Sequence edits in a minibinder against a bacterial DUF86 domain-containing protein

Target sequence: MVDDEIIIERLALLRNELAYLKSEEKGVPRLQDYLESPRLRRAVERSLQVAIEACLDIGRRIISEKGLRFPEDNRDVFKSLAEKGLIPHSLLSRLVKMAQFRNLIIHNYARIEDSQVYSVLKRDLADFEEFARLVAGCLESASDTALK

Starting binder: SAADAARRRRRARRRRILRLLRILFELGAADDDDDDDDDKDDDESSSKSSKREEAILQALEALKQQ

Folding the sequences together gives this model.
Amino acid sequence: MVDDEIIIERLALLRNELAYLKSEEKGVPRLQDYLESPRLRRAVERSLQVAIEACLDIGRRIISEKGLRFPEDNRDVFKSLAEKGLIPHSLLSRLVKMAQFRNLIIHNYARIEDSQVYSVLKRDLADFEEFARLVAGCLESASDTALK
Amino acid sequence: SAADAARRRRRARRRRILRLLRILFELGAADDDDDDDDDKDDDESSSKSSKREEAILQALEALKQQ
Repeated sequence: MVDDEIIIERLALLRNELAYLKSEEKGVPRLQDYLESPRLRRAVERSLQVAIEACLDIGRRIISEKGLRFPEDNRDVFKSLAEKGLIPHSLLSRLVKMAQFRNLIIHNYARIEDSQVYSVLKRDLADFEEFARLVAGCLESASDTALK
Repeated sequence: SAADAARRRRRARRRRILRLLRILFELGAADDDDDDDDDKDDDESSSKSSKREEAILQALEALKQQ
């Protein structure tokens, strides 16, 4: 575990983005509230992109450091982690959908539906938190039990 | 040796950072799931949680600067 500093940076970035997203989620109890703010829509899209990319970067770094099966694409990053038991299957399916969502943001922006982004903001942020908790816990244990 | 001690200190620092991050993610999840259902339980509980989160953020910032 030579270079956990990169993963720590990505976890901190992810936490900051989730805090922002949660603060905005509380201000848009209805889809119409979200649709009425073009500035908010852009900010949420960017913040979600950053959050998903942080998870992918973390996953790729773990794969490299532990010598796991090299992934063929972004969805396969999470599959490789699940094969090693680092994330449960229920979370895997949700993270694979999130990787597909990130590809849509990056490559097919015109196909993004605002209602889909709103749904992720309202319902799916916990998936990021679960992933982050599992990673942090795994690395905390691997850093030696003489901690504290 | 001095090199060994430095490695142990860096490893201990990283463990503390990882623990604080894990706790922050745990606190974030708990806040989302609980508040809106039925109860308007006390501001005291909510205020205590916010102070704990702020203390963790301050500790995390201090550790990152080492």

All structures and outcomes here are computed, with each edit's effect inferred from the predicted interface rather than measured.

1. The first design changes binder Gly28 to Val and Ala29 to Pro, and predicted binding is greatly reduced. In the starting baseline, these first-helix residues make backbone hydrogen bonds to target Lys22 and Glu129, respectively. The variant cannot be placed reliably on the target. Proline lacks a backbone NH and branched valine suits helices poorly, so either could distort this segment.

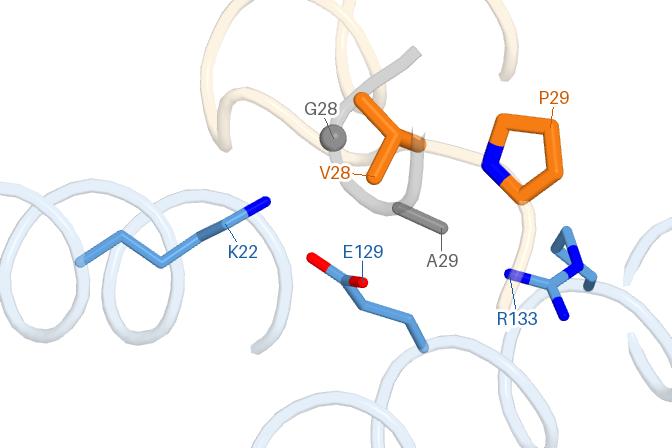
Gly28 to Val and Ala29 to Pro, overlaid on the baseline pose near target Lys22, Glu129 and Arg133, with old side chains gray, new ones orange and target residues blue. Each close-up shows one of several predicted models, with close polar atoms joined by dashes; a bond that most other predictions lack is treated as absent in the text.

2. Changing Leu18 to Arg and Arg22 to Glu is expected to hurt badly. Binder Leu18 lies against target Ile8, Leu139 and Glu140, and binder Arg22 forms a salt bridge with that glutamate. No dependable pose remains, plausibly because one edit puts a charge in a largely nonpolar patch and the other turns attraction into repulsion.

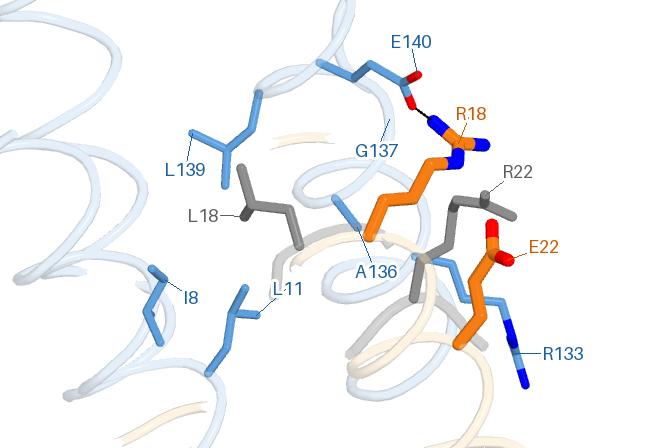
Leu18 to Arg and Arg22 to Glu, near target Ile8, Leu139 and Glu140.

3. With Arg15 to Phe, Gly28 to Met and Ala29 to Leu, predicted binding is improved. Binder Arg15 only grazes target Glu140, Ser143 and Asp144, whereas the phenylalanine rests against them. Met28 keeps the backbone hydrogen bond to target Lys22 and adds packing with target Leu18, Ala19, Lys22 and Glu129. Leu29 trades a backbone hydrogen bond for packing with target Ala126, Glu129 and Arg133. The larger nonpolar groups probably cover more surface, including the carbon stems of charged residues, though no edit can be credited alone. All three enter the baseline.

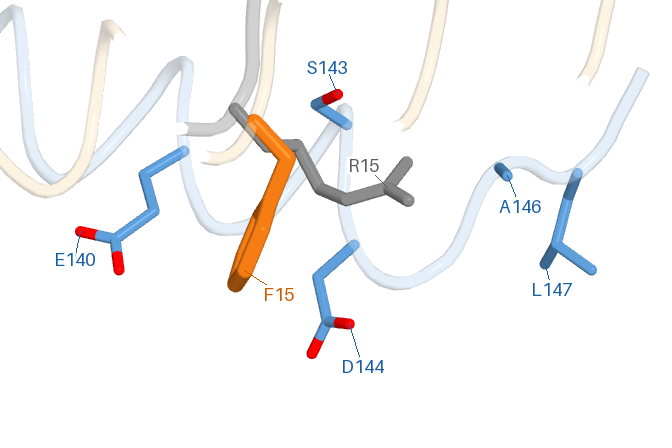
Arg15 to Phe, beside target Glu140, Ser143 and Asp144.

4. The next design takes Met28 to Ala and Asp31 to Trp, which is expected to hurt. Ala28 retains the backbone hydrogen bond and touches target Glu129, but gives up the packing on target Leu18, Ala19 and Lys22. Trp31 loses the aspartate's salt bridge to target Lys22 and finds no lasting partner. Both losses may contribute, and the baseline stands.

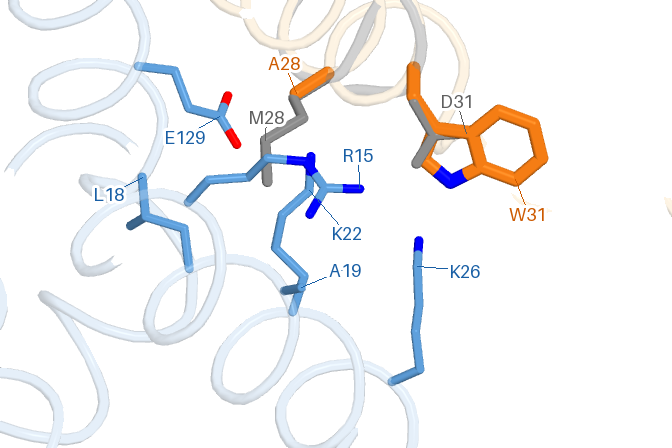
Met28 to Ala and Asp31 to Trp, near target Leu18, Ala19, Lys22 and Glu129.

5. Leu21 to Ala, Leu57 to Arg and Lys64 to Thr together reduce predicted binding sharply. In the baseline, binder Leu21 meets target Leu11, Leu57 on the second helix leans on target Arg15, and Lys64 merely brushes target Ala12. The variant has no reliable placement. Alanine may leave a hydrophobic gap, while Arg57 would bring like charges together.

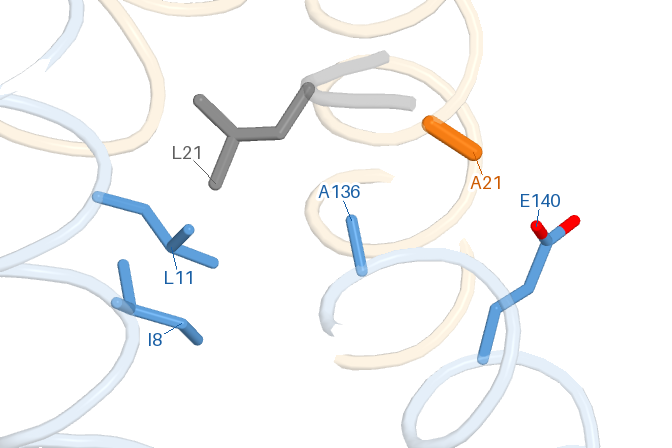
Leu21 to Ala, overlaid on the baseline pose near target Ile8 and Leu11.

6. Changing Arg14 to Ile and Ile17 to Gln is expected to help. Binder position 14 shifts from target Asp4 and Ile8 to Glu5 and Ile8, and Gln17 keeps its predecessor's contact with Ile8. Nearby, binder Arg10 gains a salt bridge to target Glu5, plus packing and a hydrogen bond to the backbone of target Met1, although salt bridges from binder Asp31 and Glu53 disappear. Ile14 may be a better nonpolar partner for target Ile8, but the edits are not separated. Both are carried into the baseline.

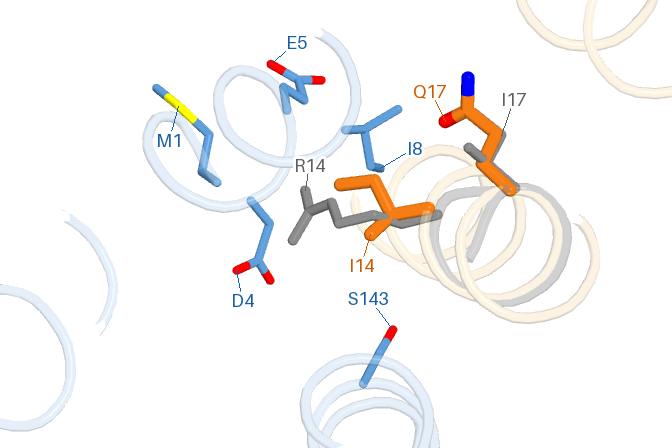
Arg14 to Ile and Ile17 to Gln, near target Met1, Asp4, Glu5 and Ile8.

7. For Arg22 to His, Asp31 to Arg and Lys48 to Glu, predicted binding falls steeply. Binder Arg22 lies across target Ala136, Gly137 and Glu140 and pairs with the glutamate's charge, while the other two positions have no consistent target partner. The pose becomes uncertain, perhaps because histidine is shorter and mostly uncharged.

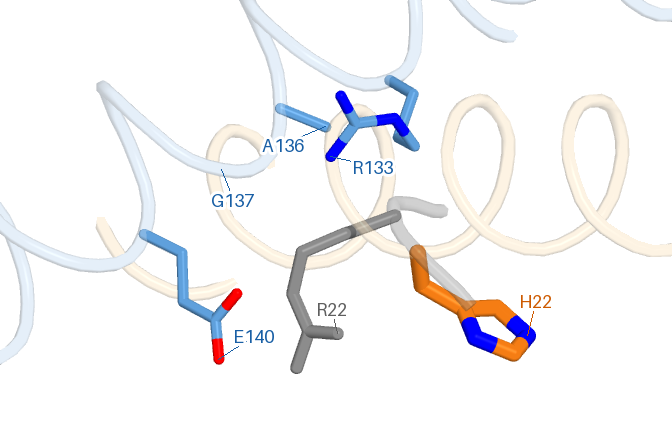
Arg22 to His, overlaid on the baseline pose near target Ala136, Gly137 and Glu140.

8. Pairing Arg22 to His with Leu24 to Gln reduces predicted binding. Binder His22 fits against target Arg133, Ala136 and Gly137, but offers Glu140 a hydrogen bond in place of the salt bridge. Gln24 scarcely reaches target Arg15, against which the leucine rested, and binder Leu57 also loses that contact. Histidine can thus be accommodated, but both sites appear weakened, and neither edit is kept.

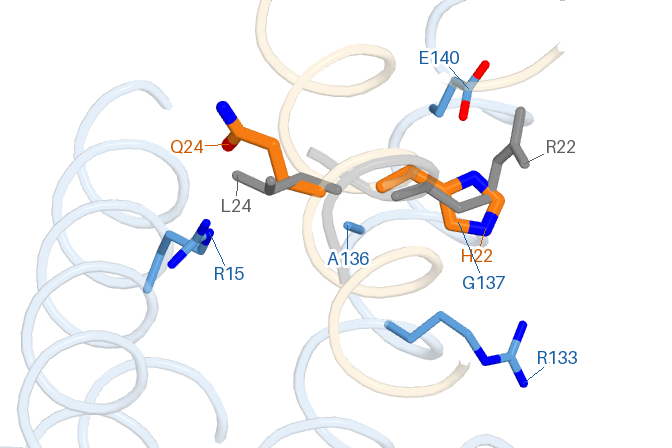
Arg22 to His and Leu24 to Gln, with target Arg15, Arg133, Ala136, Gly137 and Glu140.

9. A design with Ala12 to Leu, Leu57 to Gln and Leu60 to Phe is expected to bind less well. Binder Leu12 firms up a marginal contact with target Leu147, and Phe60 newly reaches target Ile8 and Ala12. Gln57, however, only skims target Arg15 and Asn16. Losing the leucine's packing on Arg15 may outweigh these additions, so more contact does not guarantee a better prediction.

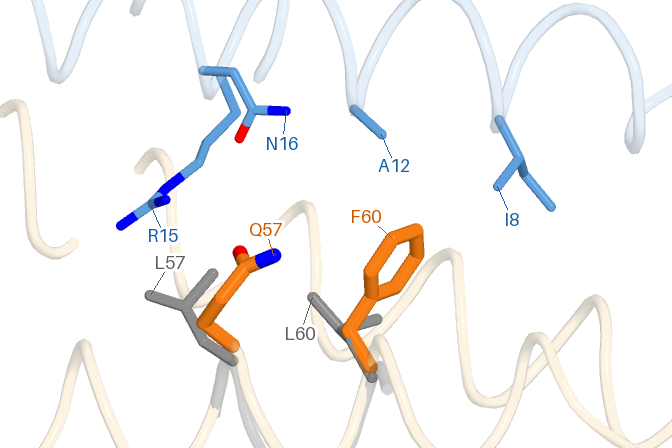
Leu57 to Gln and Leu60 to Phe, near target Ile8, Ala12, Arg15 and Asn16.

10. Arg22 to His, Glu26 to Ser and Asp35 to Glu are expected to hurt severely. Binder Glu26 rests against target Arg133 in the baseline, while Asp35 sits in a loop without a regular partner. No trustworthy pose emerges. Shortening residues 22 and 26, a helical turn apart, may loosen the hold on target Glu140 and Arg133 together.

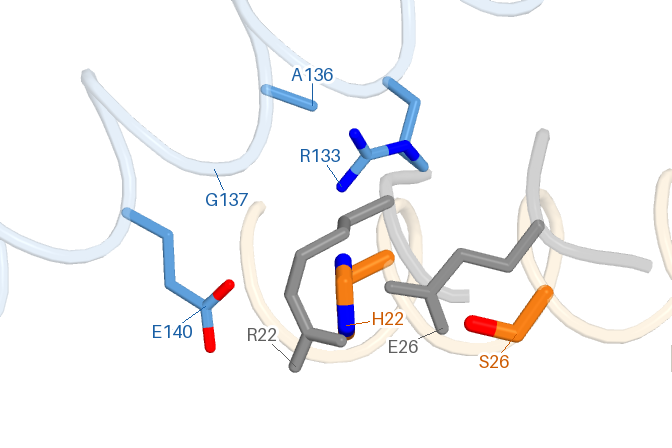
Arg22 to His and Glu26 to Ser, overlaid on the baseline pose near target Arg133 and Glu140.

11. When Arg22 to His accompanies Leu57 to Gln, predicted binding is much reduced. The replaced residues supply the salt bridge to target Glu140 and packing on target Arg15. The variant's position is unresolved, which could reflect weakening at two separate sites.

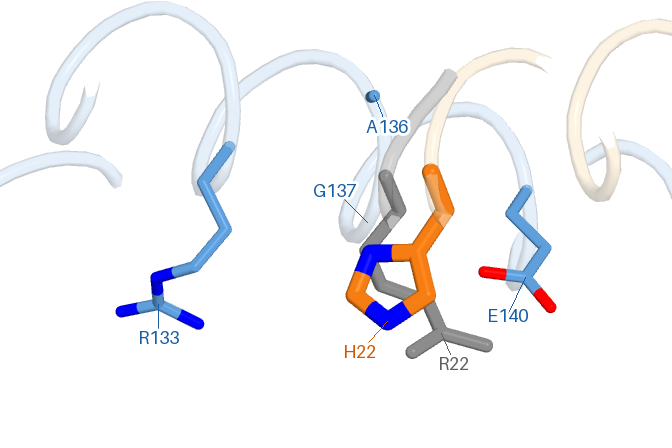
Arg22 to His, overlaid on the baseline pose beside target Arg133, Ala136, Gly137 and Glu140.

12. Combining Arg22 to His with Leu60 to Phe brings a large drop in predicted binding. Binder Leu60 has no persistent target contact to lose, yet the complex is no longer predicted with confidence. This casts suspicion on the loss of binder Arg22, although phenylalanine could also disturb packing within the binder.

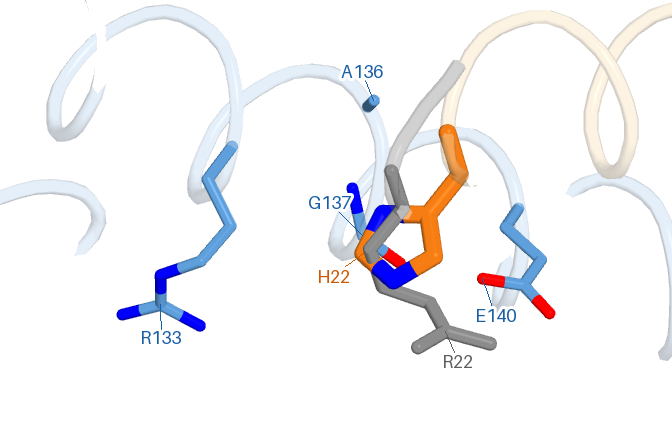
Arg22 to His, superimposed on the baseline pose near target Gly137 and Glu140.

13. Arg22 to His with Asp32 to Gly is expected to hurt greatly. Binder Asp32 forms a salt bridge with target Lys22, though it also lies near the like charge of target Glu129. The variant lacks a reliable pose. Any relief of repulsion seems insufficient to offset removing both residues' salt bridges, and glycine may fray the helix.

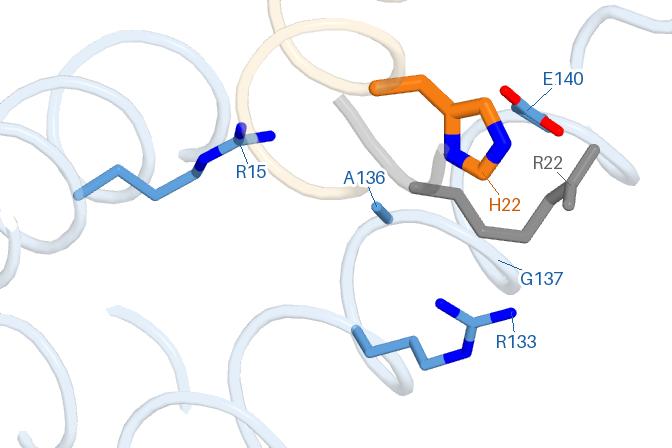
Arg22 to His, with target Arg133, Ala136, Gly137 and Glu140.

14. With Arg22 to His, Asp34 to Val and Leu57 to Gln, predicted binding is far below the baseline. Binder Asp34 has no stable target partner. As in design 11, the residues holding target Glu140 and Arg15 are replaced and the pose is uncertain, so valine provides no evident rescue.

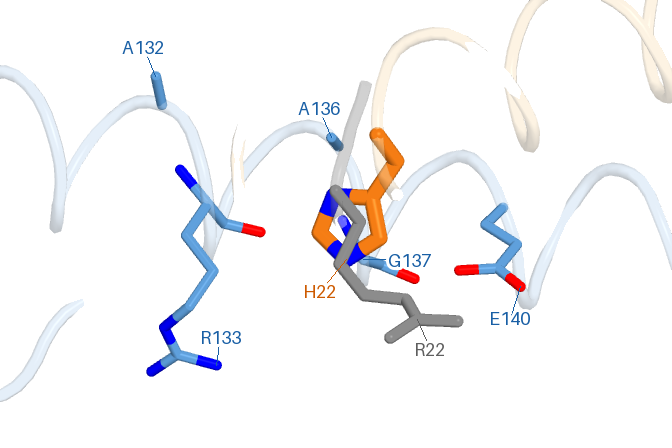
Arg22 to His, overlaid on the baseline pose near target Ala132, Arg133, Ala136 and Glu140.

15. Changing Arg22 to His and Ser50 to Glu lowers predicted binding substantially. Binder Ser50, on the second helix, makes no regular contact with the target, and again no dependable pose is found. His22 is never tested alone, but its presence in so many poorer designs suggests that arginine's reach and charge matter.

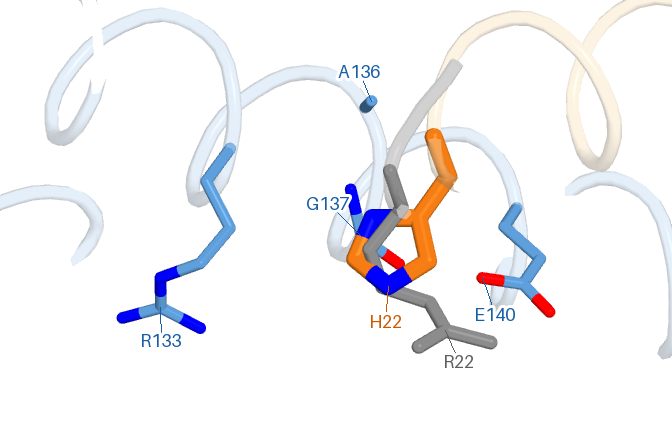
Arg22 to His, laid over the baseline pose near target Ala136, Gly137 and Glu140.

16. Leu24 to Gln and Leu57 to Gln are together expected to hurt. Both binder leucines lie against target Arg15. Gln24 keeps that contact and adds a hydrogen bond, but Gln57 disengages, and binder Arg10 loses target Met1. The new hydrogen bond apparently does not compensate, which suggests that this arginine is better served by nonpolar neighbors.

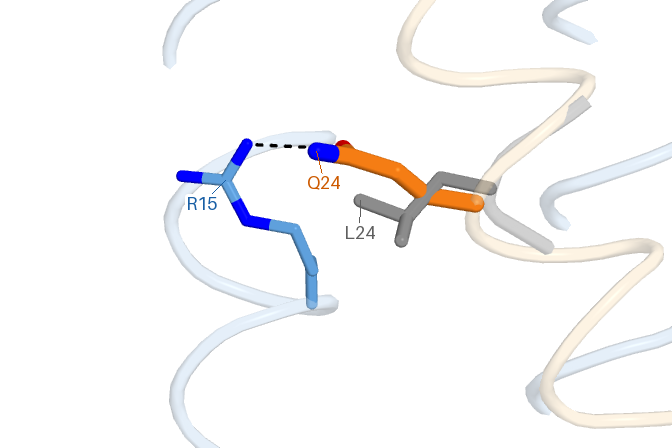
Leu24 to Gln, beside target Arg15.

17. The edits Leu24 to Met, Phe25 to Trp and Leu29 to Phe greatly reduce predicted binding. Binder Phe25 nestles among target Leu11, Arg15, Glu129, Ala132 and Arg133, flanked by Leu24 on target Arg15 and Leu29 on target Ala126, Glu129, Glu130 and Arg133. The variant cannot be positioned with confidence. The larger rings may overfill the site, though the responsible edit is unknown.

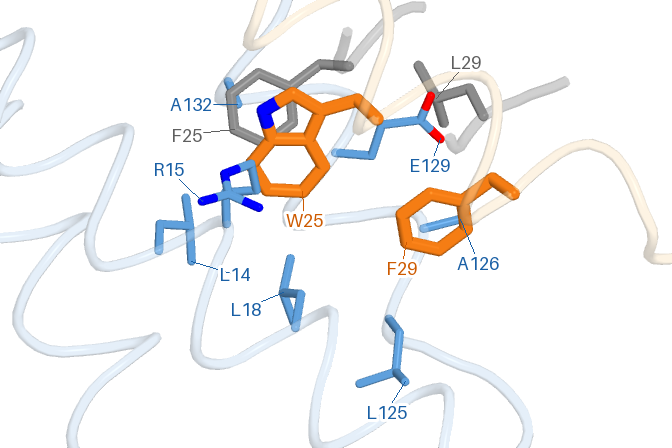
Phe25 to Trp and Leu29 to Phe, near target Arg15, Ala126, Glu129 and Ala132.

18. A design carrying Phe15 to His, Leu18 to Asn and Leu24 to Glu is expected to bind far less well. Binder His15 hydrogen-bonds to target Ser143 and Asp144, Asn18 to the backbone of target Ala136, and Glu24 forms a salt bridge with target Arg15. However, positions 15 and 18 stop packing on target Glu140, and binder Arg10 and Leu21 lose target Met1 and Ile8, respectively. Polar groups must shed water to make such bonds, which probably repay less than the nonpolar packing they replace.

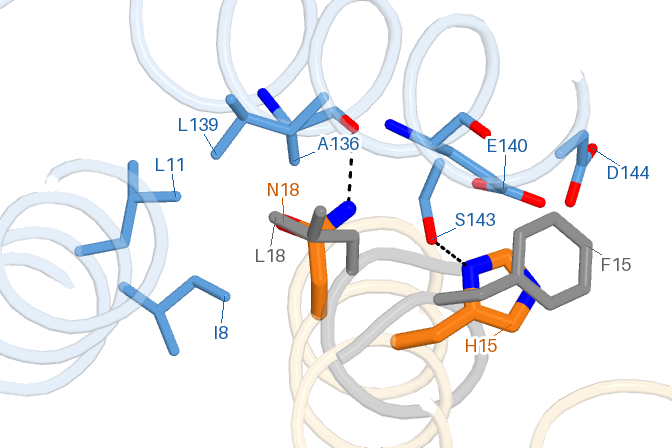
Phe15 to His and Leu18 to Asn, near target Ile8, Ala136, Leu139, Ser143 and Asp144.

19. With Arg8 to Lys, Ile14 to Ser and Met28 to Leu, predicted binding is reduced. Binder position 8 remains marginal at target Leu147. Ser14 only grazes target Asp3 and Ile8, and binder Arg10 loses target Met1 and Glu5. Leu28 keeps the backbone hydrogen bond and packs on target Lys22 and Glu129, but misses target Arg15, which methionine reaches in this baseline. Lost bulk at 14 and lost reach at 28 are both plausible causes.

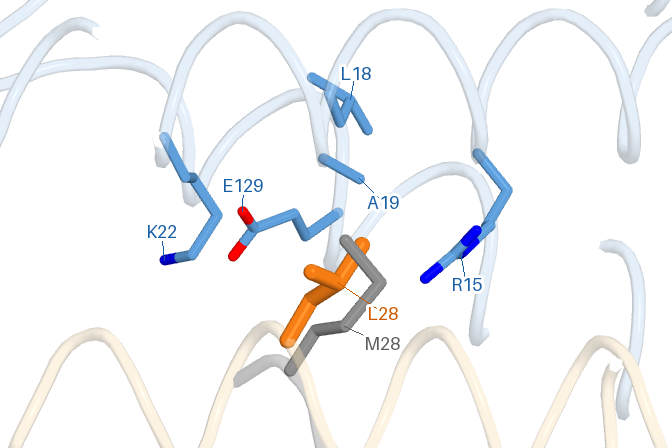
Met28 to Leu, near target Arg15, Lys22 and Glu129.

Design 6 is the best overall, with a confidently modelled interface and predicted binding far better than the start. It carries Arg14 to Ile, Arg15 to Phe, Ile17 to Gln, Gly28 to Met and Ala29 to Leu.

Final binder: SAADAARRRRRARIFRQLRLLRILFELMLADDDDDDDDDKDDDESSSKSSKREEAILQALEALKQQ

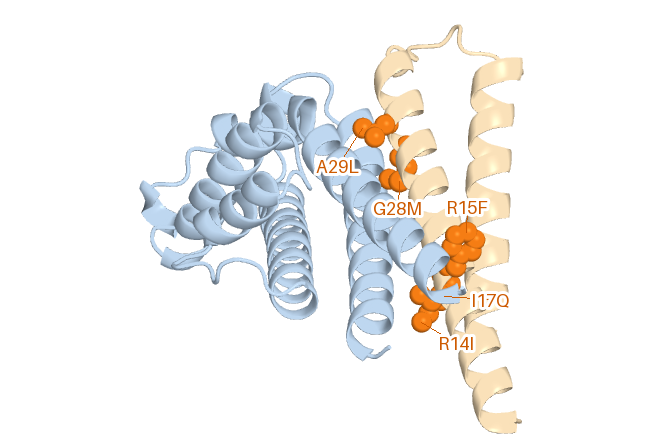
The final complex, with the target pale blue, the binder pale orange and side chains that differ from the start as orange spheres.

The predictions favor a binder whose first helix presents a continuous nonpolar face, although grouped edits leave individual contributions uncertain. Binder Ile14, Leu18 and Leu21 cover the patch formed by target Ile8, Leu11 and Leu139, with glutamine acceptable at 17. Phe15 covers target Glu140, Ser143, Asp144 and Leu147, while Phe25, a long flexible Met28 and Leu29 gather around target Glu129. Leucines at 24 and 57 suit target Arg15.

Charged partners complete the modelled interface: binder Arg22 for target Glu140, Arg10 and Arg13 for target Glu5, and Asp32 for target Lys22. The predictions disfavor designs that replace Arg22, shrink the nonpolar residues or trade them for polar ones at 14, 15, 18, 24 and 57, enlarge 25 and 29 together, or put valine and proline at 28 and 29.